Designing a minibinder against a deazaflavin-dependent oxidoreductase

The target is a nitroreductase family deazaflavin-dependent oxidoreductase from a Chloroflexota bacterium.

Target sequence: MTPPRPVLRVLWSLHRVLRRATGGHIGTRRAHGDRLGTLFLHTVGRKSGQPRANGLFYLVDGSDLVVVASNAGAETEPAWWLNLRDRPEAEVEIGGERQPVRARAANAGEAARLWPRLDAGNPEFIAYRAKARRPITVVILERRRPLPVDI

Starting minibinder sequence: MSRRRLARRLAELTALVRLGRARAARRRGDSFTLADLIRLGADDDDDDDANENAVYFYETLKELGVPLTKEEEKTFSRFIA

Computed backbone of the complex, before any changes:
């Protein structure tokens, strides 16, 4: 017996409340090697000035975080990437911990090196590139230390 | 039991129930899909809520070690895009 839709809505709401009460630790997975994790990328909307958040797969490359501006293969770039081109300073949230990053597009050498790792973690990226009639951007999120405490 | 452990246990149970419902609906040929379930609890046109729901649903299933079908992986990937 499948629960009715109102019961499922309550379960989603309860899950959301519990997640927020625990500081966002539930249900997020850190990347390990070539296994993708998930993060929330916090940007500022380029037109509205309002905060935006996007859950994305990511990979770790040295000290950098790597995400893909795939928009699931749509012809338009995702809004979060357009926001970052306007204002590249942002925050990521991993396991409930927010840290500052600065975004940039991967150069050709970086993209060539990273695509095999990204595709291994999520083969759908191959299909997205085939569907999109644009180059899909690999985005490097350079980790920034929070404000220094060494005064 | 700590508050974080309780919340994790409830999230795990909720994710299993949701996946079971989606799979049962698919077996019946029901019009209610996994994508519809991910959108449930979001306002009808709030893609940010659906993205958030998909991330936590997917990661909970992966943490539990639940094998997903290729079609399920495609569905989650569309929302976490």
């Amino acid at each position: 017996m499948t629960p009715p839709r109102p019961v499922l809505r309550v379960l989603w709401s309860l899950h959301r409340v519990l997640r927020r009460a625990t500081g966002g630790h539930i249900g997020t997975r850190r990347a390990h090697g070539d296994r993708l994790g998930t993060l929330f990328l916090h940007t500022v909307g380029r037109k509205s000035g309002q905060p935006r958040a996007n859950g994305l797969f990511y990979l770790v490359d040295g000290s950098d975080l790597v995400v893909v501006a795939s928009n699931a293969g749509a012809e338009t770039e995702p809004a979060w990437w357009l926001n970052l081109r306007d204002r590249p300073e942002a925050e990521v949230e991993i396991g409930g911990e927010r840290q500052p990053v600065r975004a940039r597009a991967a150069n050709a050498g970086e993209a060539a090196r990273l695509w095999p790792r990204l595709d291994a973690g999520n083969p759908e990226f191959i299909a997205y590139r085939a569907k999109a009639r644009r180059p899909i951007t690999v985005v490097i999120l350079e980790r920034r230390r929070p404000l220094p405490v060494d005064i | 039991m700590s508050r974080r452990r309780l919340a994790r246990r409830l999230a795990e149970l909720t994710a299993l129930v949701r996946l079971g419902r989606a799979r049962a609906a698919r077996r019946r040929g029901d019009s209610f899909t996994l994508a519809d379930l991910i959108r449930l609890g979001a306002d009808d046109d709030d893609d940010d809520d659906a993205n958030e729901n998909a991330v936590y649903f997917y990661e909970t299933l992966k943490e539990l070690g639940v094998p997903l079908t290729k079609e399920e992986e495609k569905t989650f990937s569309r929302f976490i895009a």

All structures and binding effects described here are computed predictions, not laboratory measurements.

What does L40E do in the binder's second helix? Computed binding stays about level. Leu40 rests against the target's Arg9, whereas glutamate forms a salt bridge with the target's Arg5. The two interactions may be of similar worth, and the starting design remains the baseline, the best design so far.

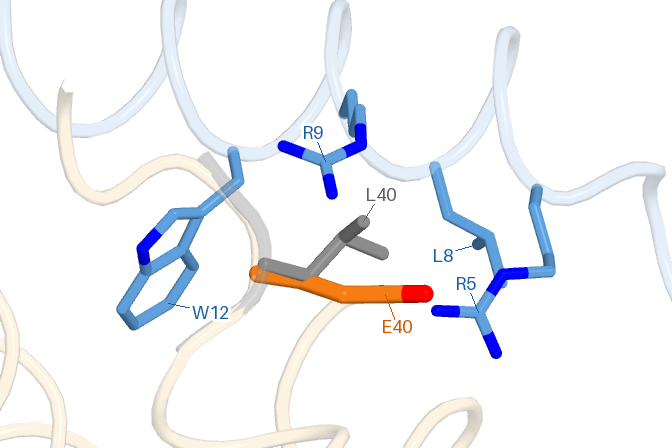
L40E near target Arg5, Leu8, Arg9 and Trp12, with the old side chain gray, the new one orange and target residues blue. Only one of the repeated predictions is pictured each time, with dashes for its possible hydrogen bonds; a bond that most other predictions lack is treated as absent in the text.

How does L37F/E52N, in the second and third helices, fare? It draws even in the prediction and is not kept. Phe37 meets target Leu8, which leucine only grazed. Asn52 stays against target Phe40 but trades salt bridges with Arg19 and Arg20 for a hydrogen bond to the target backbone at Ala53. Gains and losses may cancel.

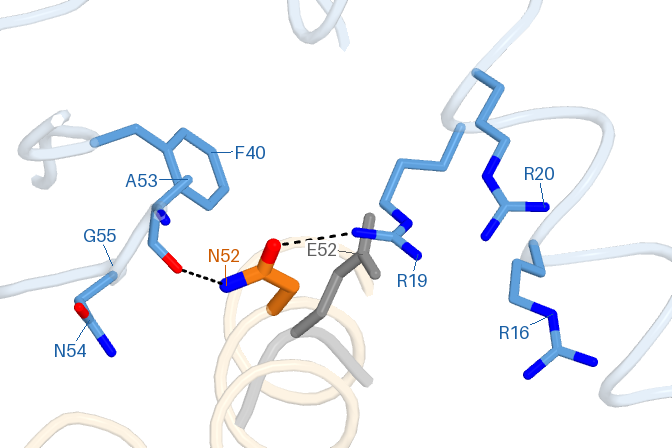
E52N among target residues including Arg19, Arg20, Phe40 and Ala53.

What about D30E, in a binder loop? This is a better predicted binder and becomes the baseline. The side chain keeps its charge and grows by one carbon. Neither version holds a lasting contact with the target, and binder Tyr56 leaves target Phe40, so the contacts do not explain the gain.

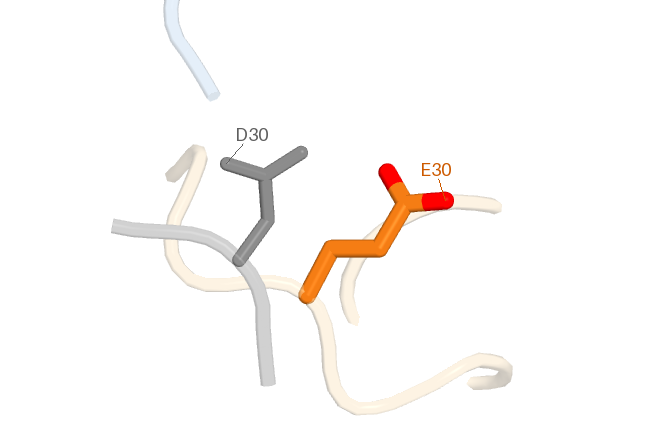
D30E, with no target residue near enough to be drawn.

Does F32Y, in the same loop, make a difference? Computed binding is essentially unchanged. Neither ring engages the target steadily in this trial, so the added hydroxyl has no evident partner there. Phe32 stays.

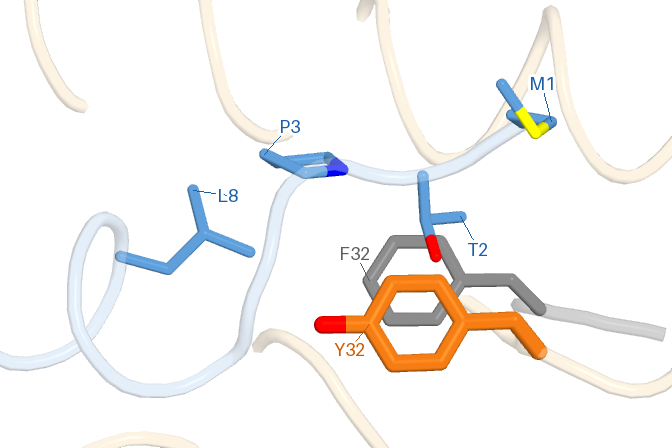
F32Y with target Met1, Thr2, Pro3 and Leu8.

What happens with R18L/R26A in the first helix? Computed binding goes up, and both substitutions join the baseline. Neither arginine has a stable target contact in the preceding baseline. Ala26 has none either, but Leu18 settles against target Trp12, as does binder Ile38. Binder Arg8 and Ala11 also pick up target Ile26 and His15, respectively. Nonpolar side chains gathering around the tryptophan ring are a plausible reason for the gain, though this trial cannot divide the credit between the two substitutions.

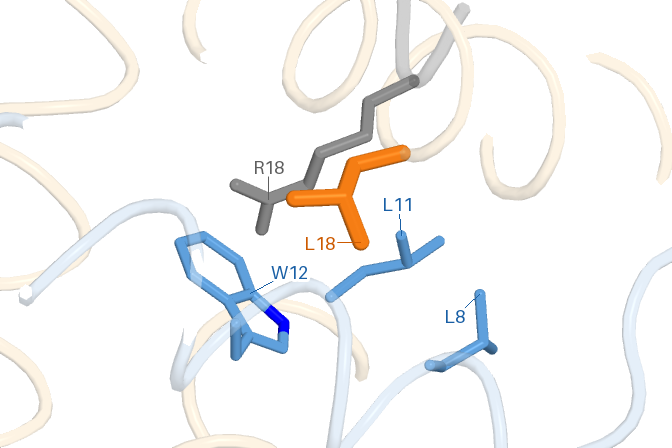
R18L beside target Leu8, Leu11 and Trp12.

How does the second helix take G41D? The design comes out behind in the prediction, so Gly41 stays. Its backbone hydrogen-bonds to target Arg16, while aspartate loses that bond and only brushes the target's Arg9, Ser13 and Arg16. An acid near two arginines looks attractive, but having no side chain may be what lets the backbone come close enough.

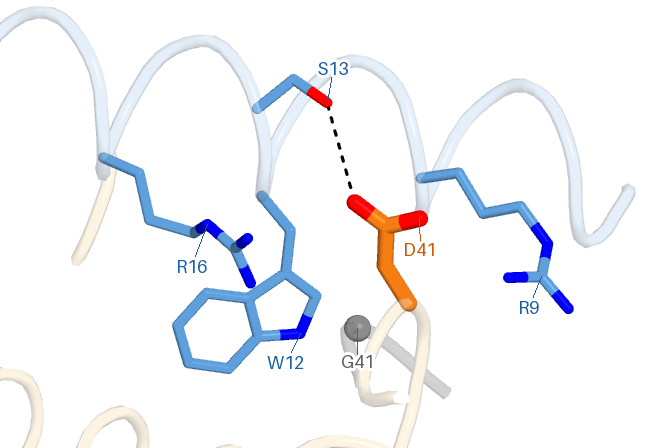
G41D with target Arg9, Trp12, Ser13 and Arg16.

And L40F, one residue earlier? It is a poorer predicted binder and is dropped. Leu40 touches target Leu8 and Arg9, and its backbone hydrogen-bonds to the latter. Phenylalanine also reaches target Arg5 but loses that bond, and binder Ile38 parts from target Trp12. The bulkier ring may shift how the helix sits.

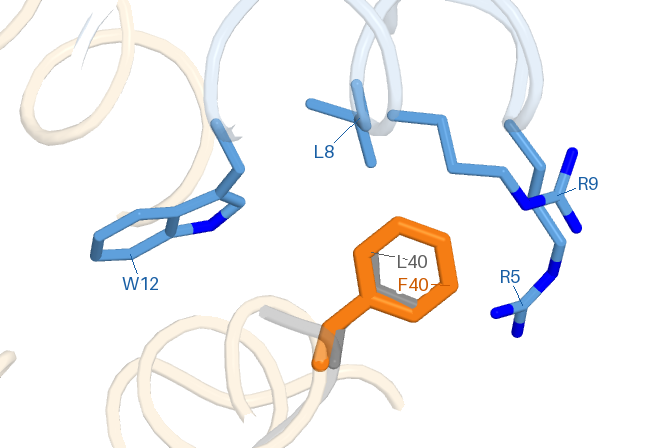
L40F beside target Arg5, Leu8, Arg9 and Trp12.

What does I80M do in the fourth helix? The prediction is roughly a tie, and Ile80 is retained. Isoleucine lies against target Leu56 and Phe57. Methionine gives up the first, keeps the second and adds a backbone-to-backbone hydrogen bond with it. This patch seems to accept either nonpolar shape.

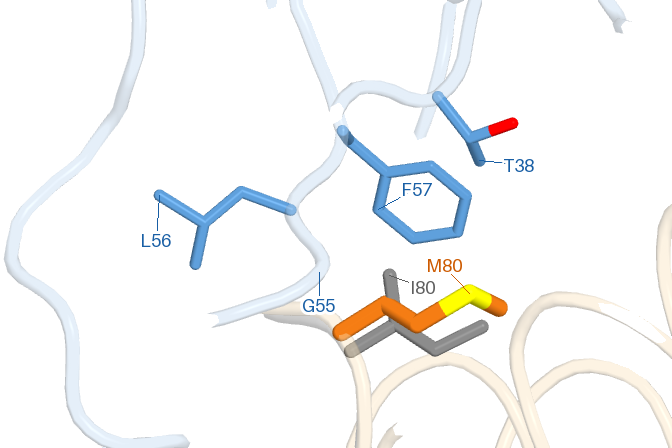
I80M with target Thr38, Gly55, Leu56 and Phe57.

Where does L18K/R78Q, in the first and fourth helices, lead? Computed binding goes down, and neither substitution is kept. Lys18 still touches target Trp12, while Gln78 preserves a backbone hydrogen bond to target Tyr128 and adds contact with Ala72. However, binder Ile38 and Ala11 lose target contacts. Returning a charge to the nonpolar cluster may be the cost, but the two effects are not separated.

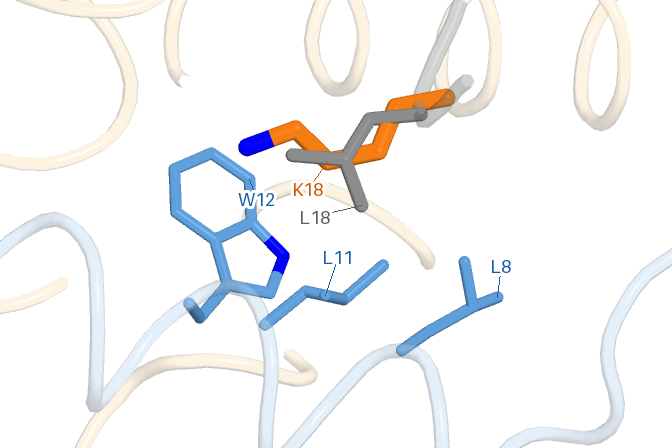
L18K next to target Leu8, Leu11 and Trp12.

What of L18M/K74L, in the same two helices? This pair comes out behind in the prediction and is set aside. Met18 spreads beyond target Trp12 to Leu11 and His15, yet binder Ile38 loses its hold on that tryptophan. Leu74 still touches target Glu124, without lysine's complementary charge. Either change could be responsible.

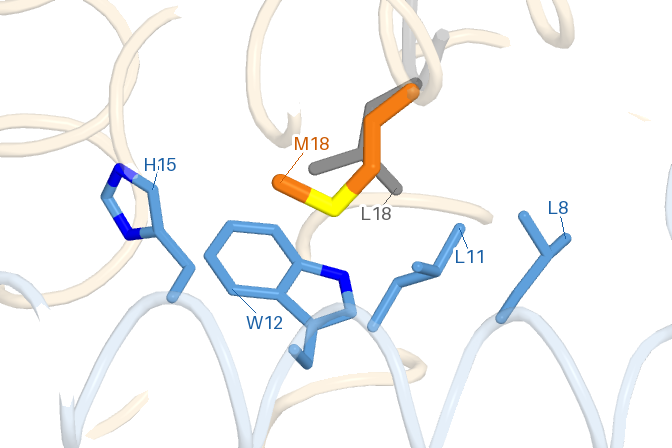
L18M with target Leu8, Leu11, Trp12 and His15.

Does R4L, early in the first helix, change anything? Computed binding holds about steady. Leucine keeps arginine's contact with target His25 and adds Thr22, which suggests that a charge is not essential here. The baseline keeps Arg4.

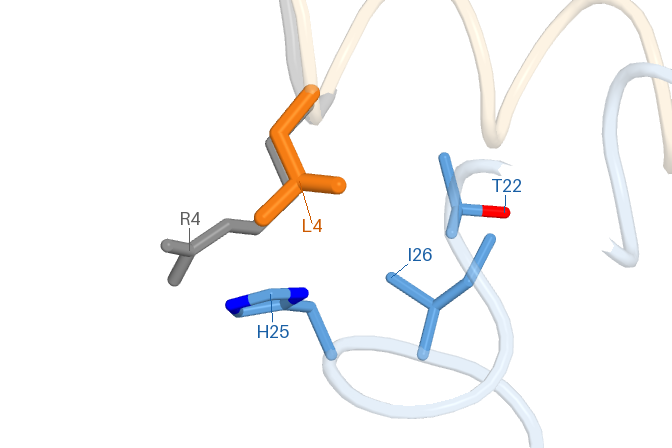
R4L near target Thr22, His25 and Ile26.

How does L18Y perform on its own? The result is a poorer predicted binder, so Leu18 stays. Where leucine touches only target Trp12, tyrosine also meets Leu8 and Leu11 and hydrogen-bonds to the target backbone. Along the same binder helix, though, Arg4, Arg8 and Ala11 lose interactions with target His25, Ile26 and His15. A larger residue may gain locally while unseating the rest of its helix.

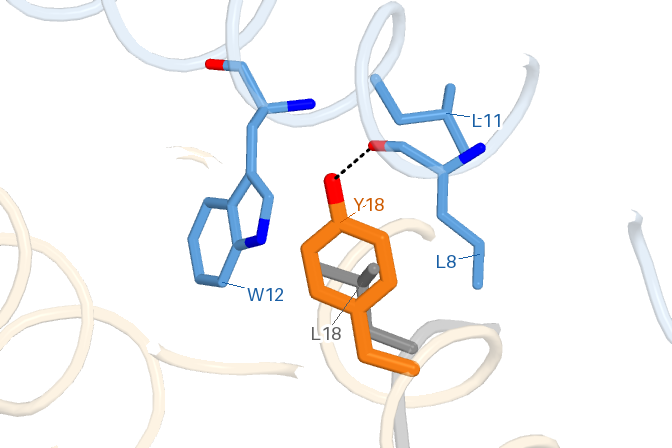
L18Y beside target Leu8, Leu11 and Trp12.

What follows from S77Y in the fourth helix? Computed binding goes down, and the substitution is discarded. Ser77 hydrogen-bonds to target Asn122 and Tyr128 while touching Glu124. Tyrosine lies against the target's Phe57, Asn122 and Glu124 but makes neither bond, probably because its hydroxyl sits much farther from the backbone.

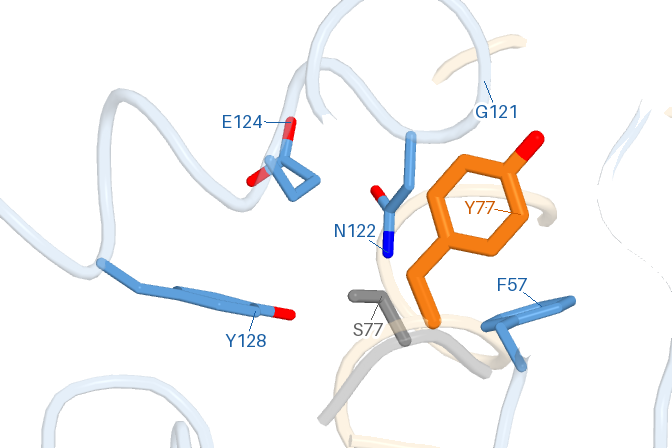
S77Y among target Phe57, Gly121, Asn122, Glu124 and Tyr128.

What about K74R/F79D in that helix? It is a far poorer predicted binder and is not carried forward. Arg74 adds a salt bridge to the existing contact with target Glu124. Phe79 only skims target Gly55, and Asp79 has no lasting target partner. Elsewhere, binder Ile38 loses target Trp12, and binder Glu52 and Tyr56 lose target Arg16. The local contacts do not explain so large a fall. Phe79 might support the binder's own fold, though it is not tested alone.

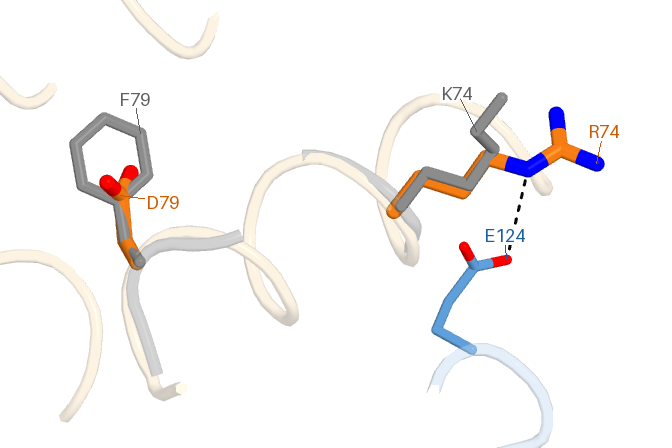
K74R/F79D with target Glu124.

How does S77T compare with the baseline? It comes out behind in the prediction, leaving Ser77 in place. Threonine touches target Phe57 and Glu124 but, like tyrosine, lacks serine's hydrogen bonds to target Asn122 and Tyr128. Having a hydroxyl is apparently not enough, since even an extra methyl group may spoil its placement.

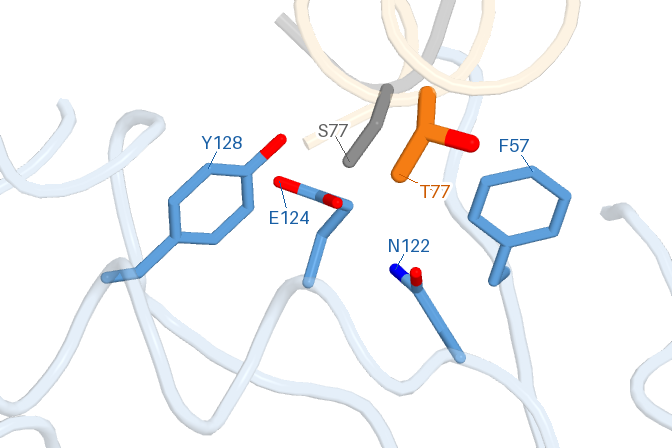
S77T near target Phe57, Asn122, Glu124 and Tyr128.

What does I38A do in the second helix? Computed binding goes down sharply, so Ile38 stays. Isoleucine sits against target Trp12, which alanine can hardly reach. The binder's distant Ala81 also loses contacts with target Phe57, Ser70 and Phe125. This single substitution suggests that nonpolar bulk beside the tryptophan helps seat the whole binder.

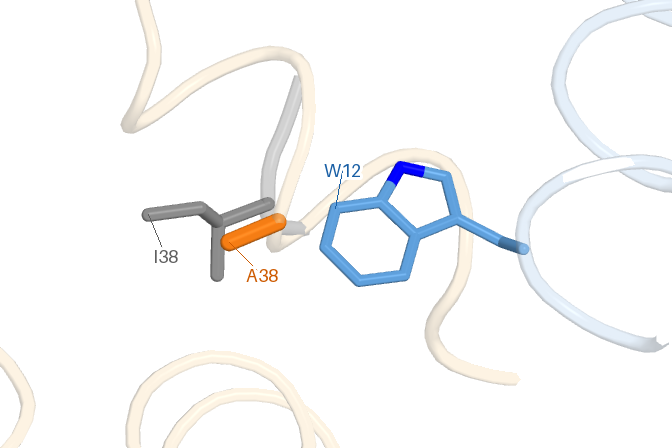
I38A beside target Trp12.

Does A24L in the first helix matter? The predicted binding is about the same, and Ala24 is kept. Alanine has no steady target partner, and leucine merely grazes the target's Met1 and Thr2, probably too lightly to count.

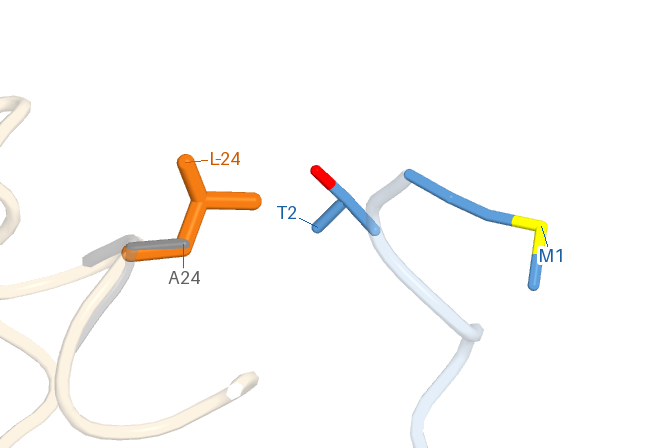
A24L with target Met1 and Thr2.

How does K62I fare in the third helix? It is a poorer predicted binder, and Lys62 stays. Both residues touch target Arg29, so removing a positive charge there might seem helpful. But binder Ala11, Ile38 and Glu52 lose target Leu18, Trp12 and Arg16, respectively. That hints at a wider shift, which the local contact does not explain.

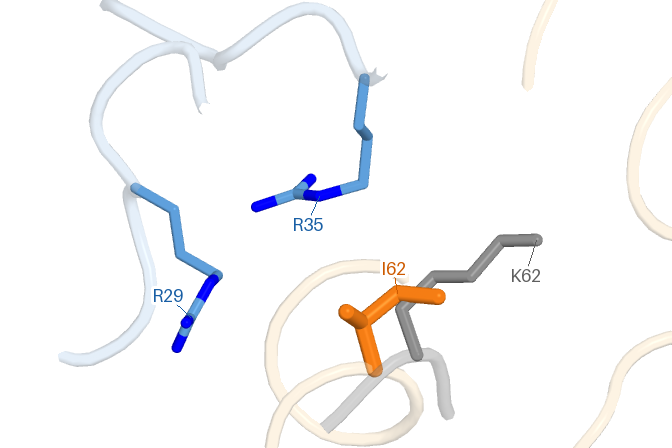
K62I near target Arg29 and Arg35.

The best design overall carries R18L/R26A/D30E. It is a far better predicted binder than the start, and its interface is modelled with confidence.

Final sequence: MSRRRLARRLAELTALVLLGRARAAARRGESFTLADLIRLGADDDDDDDANENAVYFYETLKELGVPLTKEEEKTFSRFIA

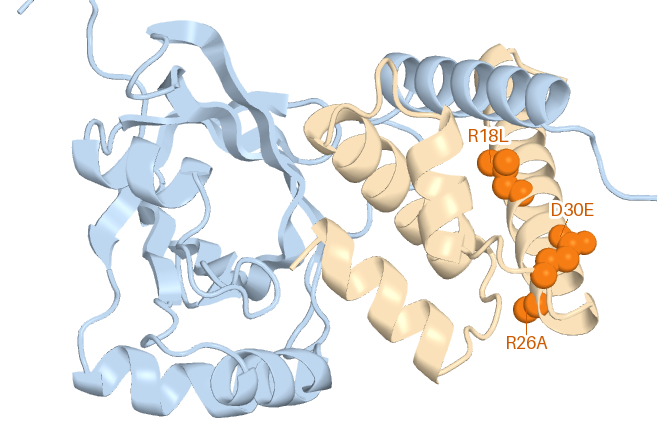
The final complex, with the target pale blue, the binder pale orange and side chains that differ from the start as orange spheres.

Against this target, the predictions favor medium-sized aliphatic side chains around its Trp12. Binder Ile38 has the clearest support, and many of the poorer designs lose its contact with that ring. Leucine is the preferred residue at binder position 18, although only tyrosine is compared with it in isolation. Nearby, the predictions favor binder Leu40 and Gly41, whose backbones bond to target Arg9 and Arg16. Glutamate is tolerated at 40.

In the binder's fourth helix, they favor a small serine at 77 for hydrogen bonds to target Asn122 and Tyr128, and accept isoleucine or methionine at 80 against target Phe57. In the third helix, the best design pairs binder Glu52 and Glu59 with target Arg20 and Arg19, sets binder Val55 and Tyr56 against target Phe40, and keeps its own Lys62 beside target Arg29. Binder Glu30 is favored for reasons the contacts do not reveal.

The changes to avoid in the binder, according to the predictions, are shrinking Ile38, enlarging Ser77, putting tyrosine at 18, phenylalanine at 40, aspartate at 41 or isoleucine at 62, and combining K74R with F79D. Extra contacts at one residue often come with losses elsewhere, so a substitution is best judged across the whole interface.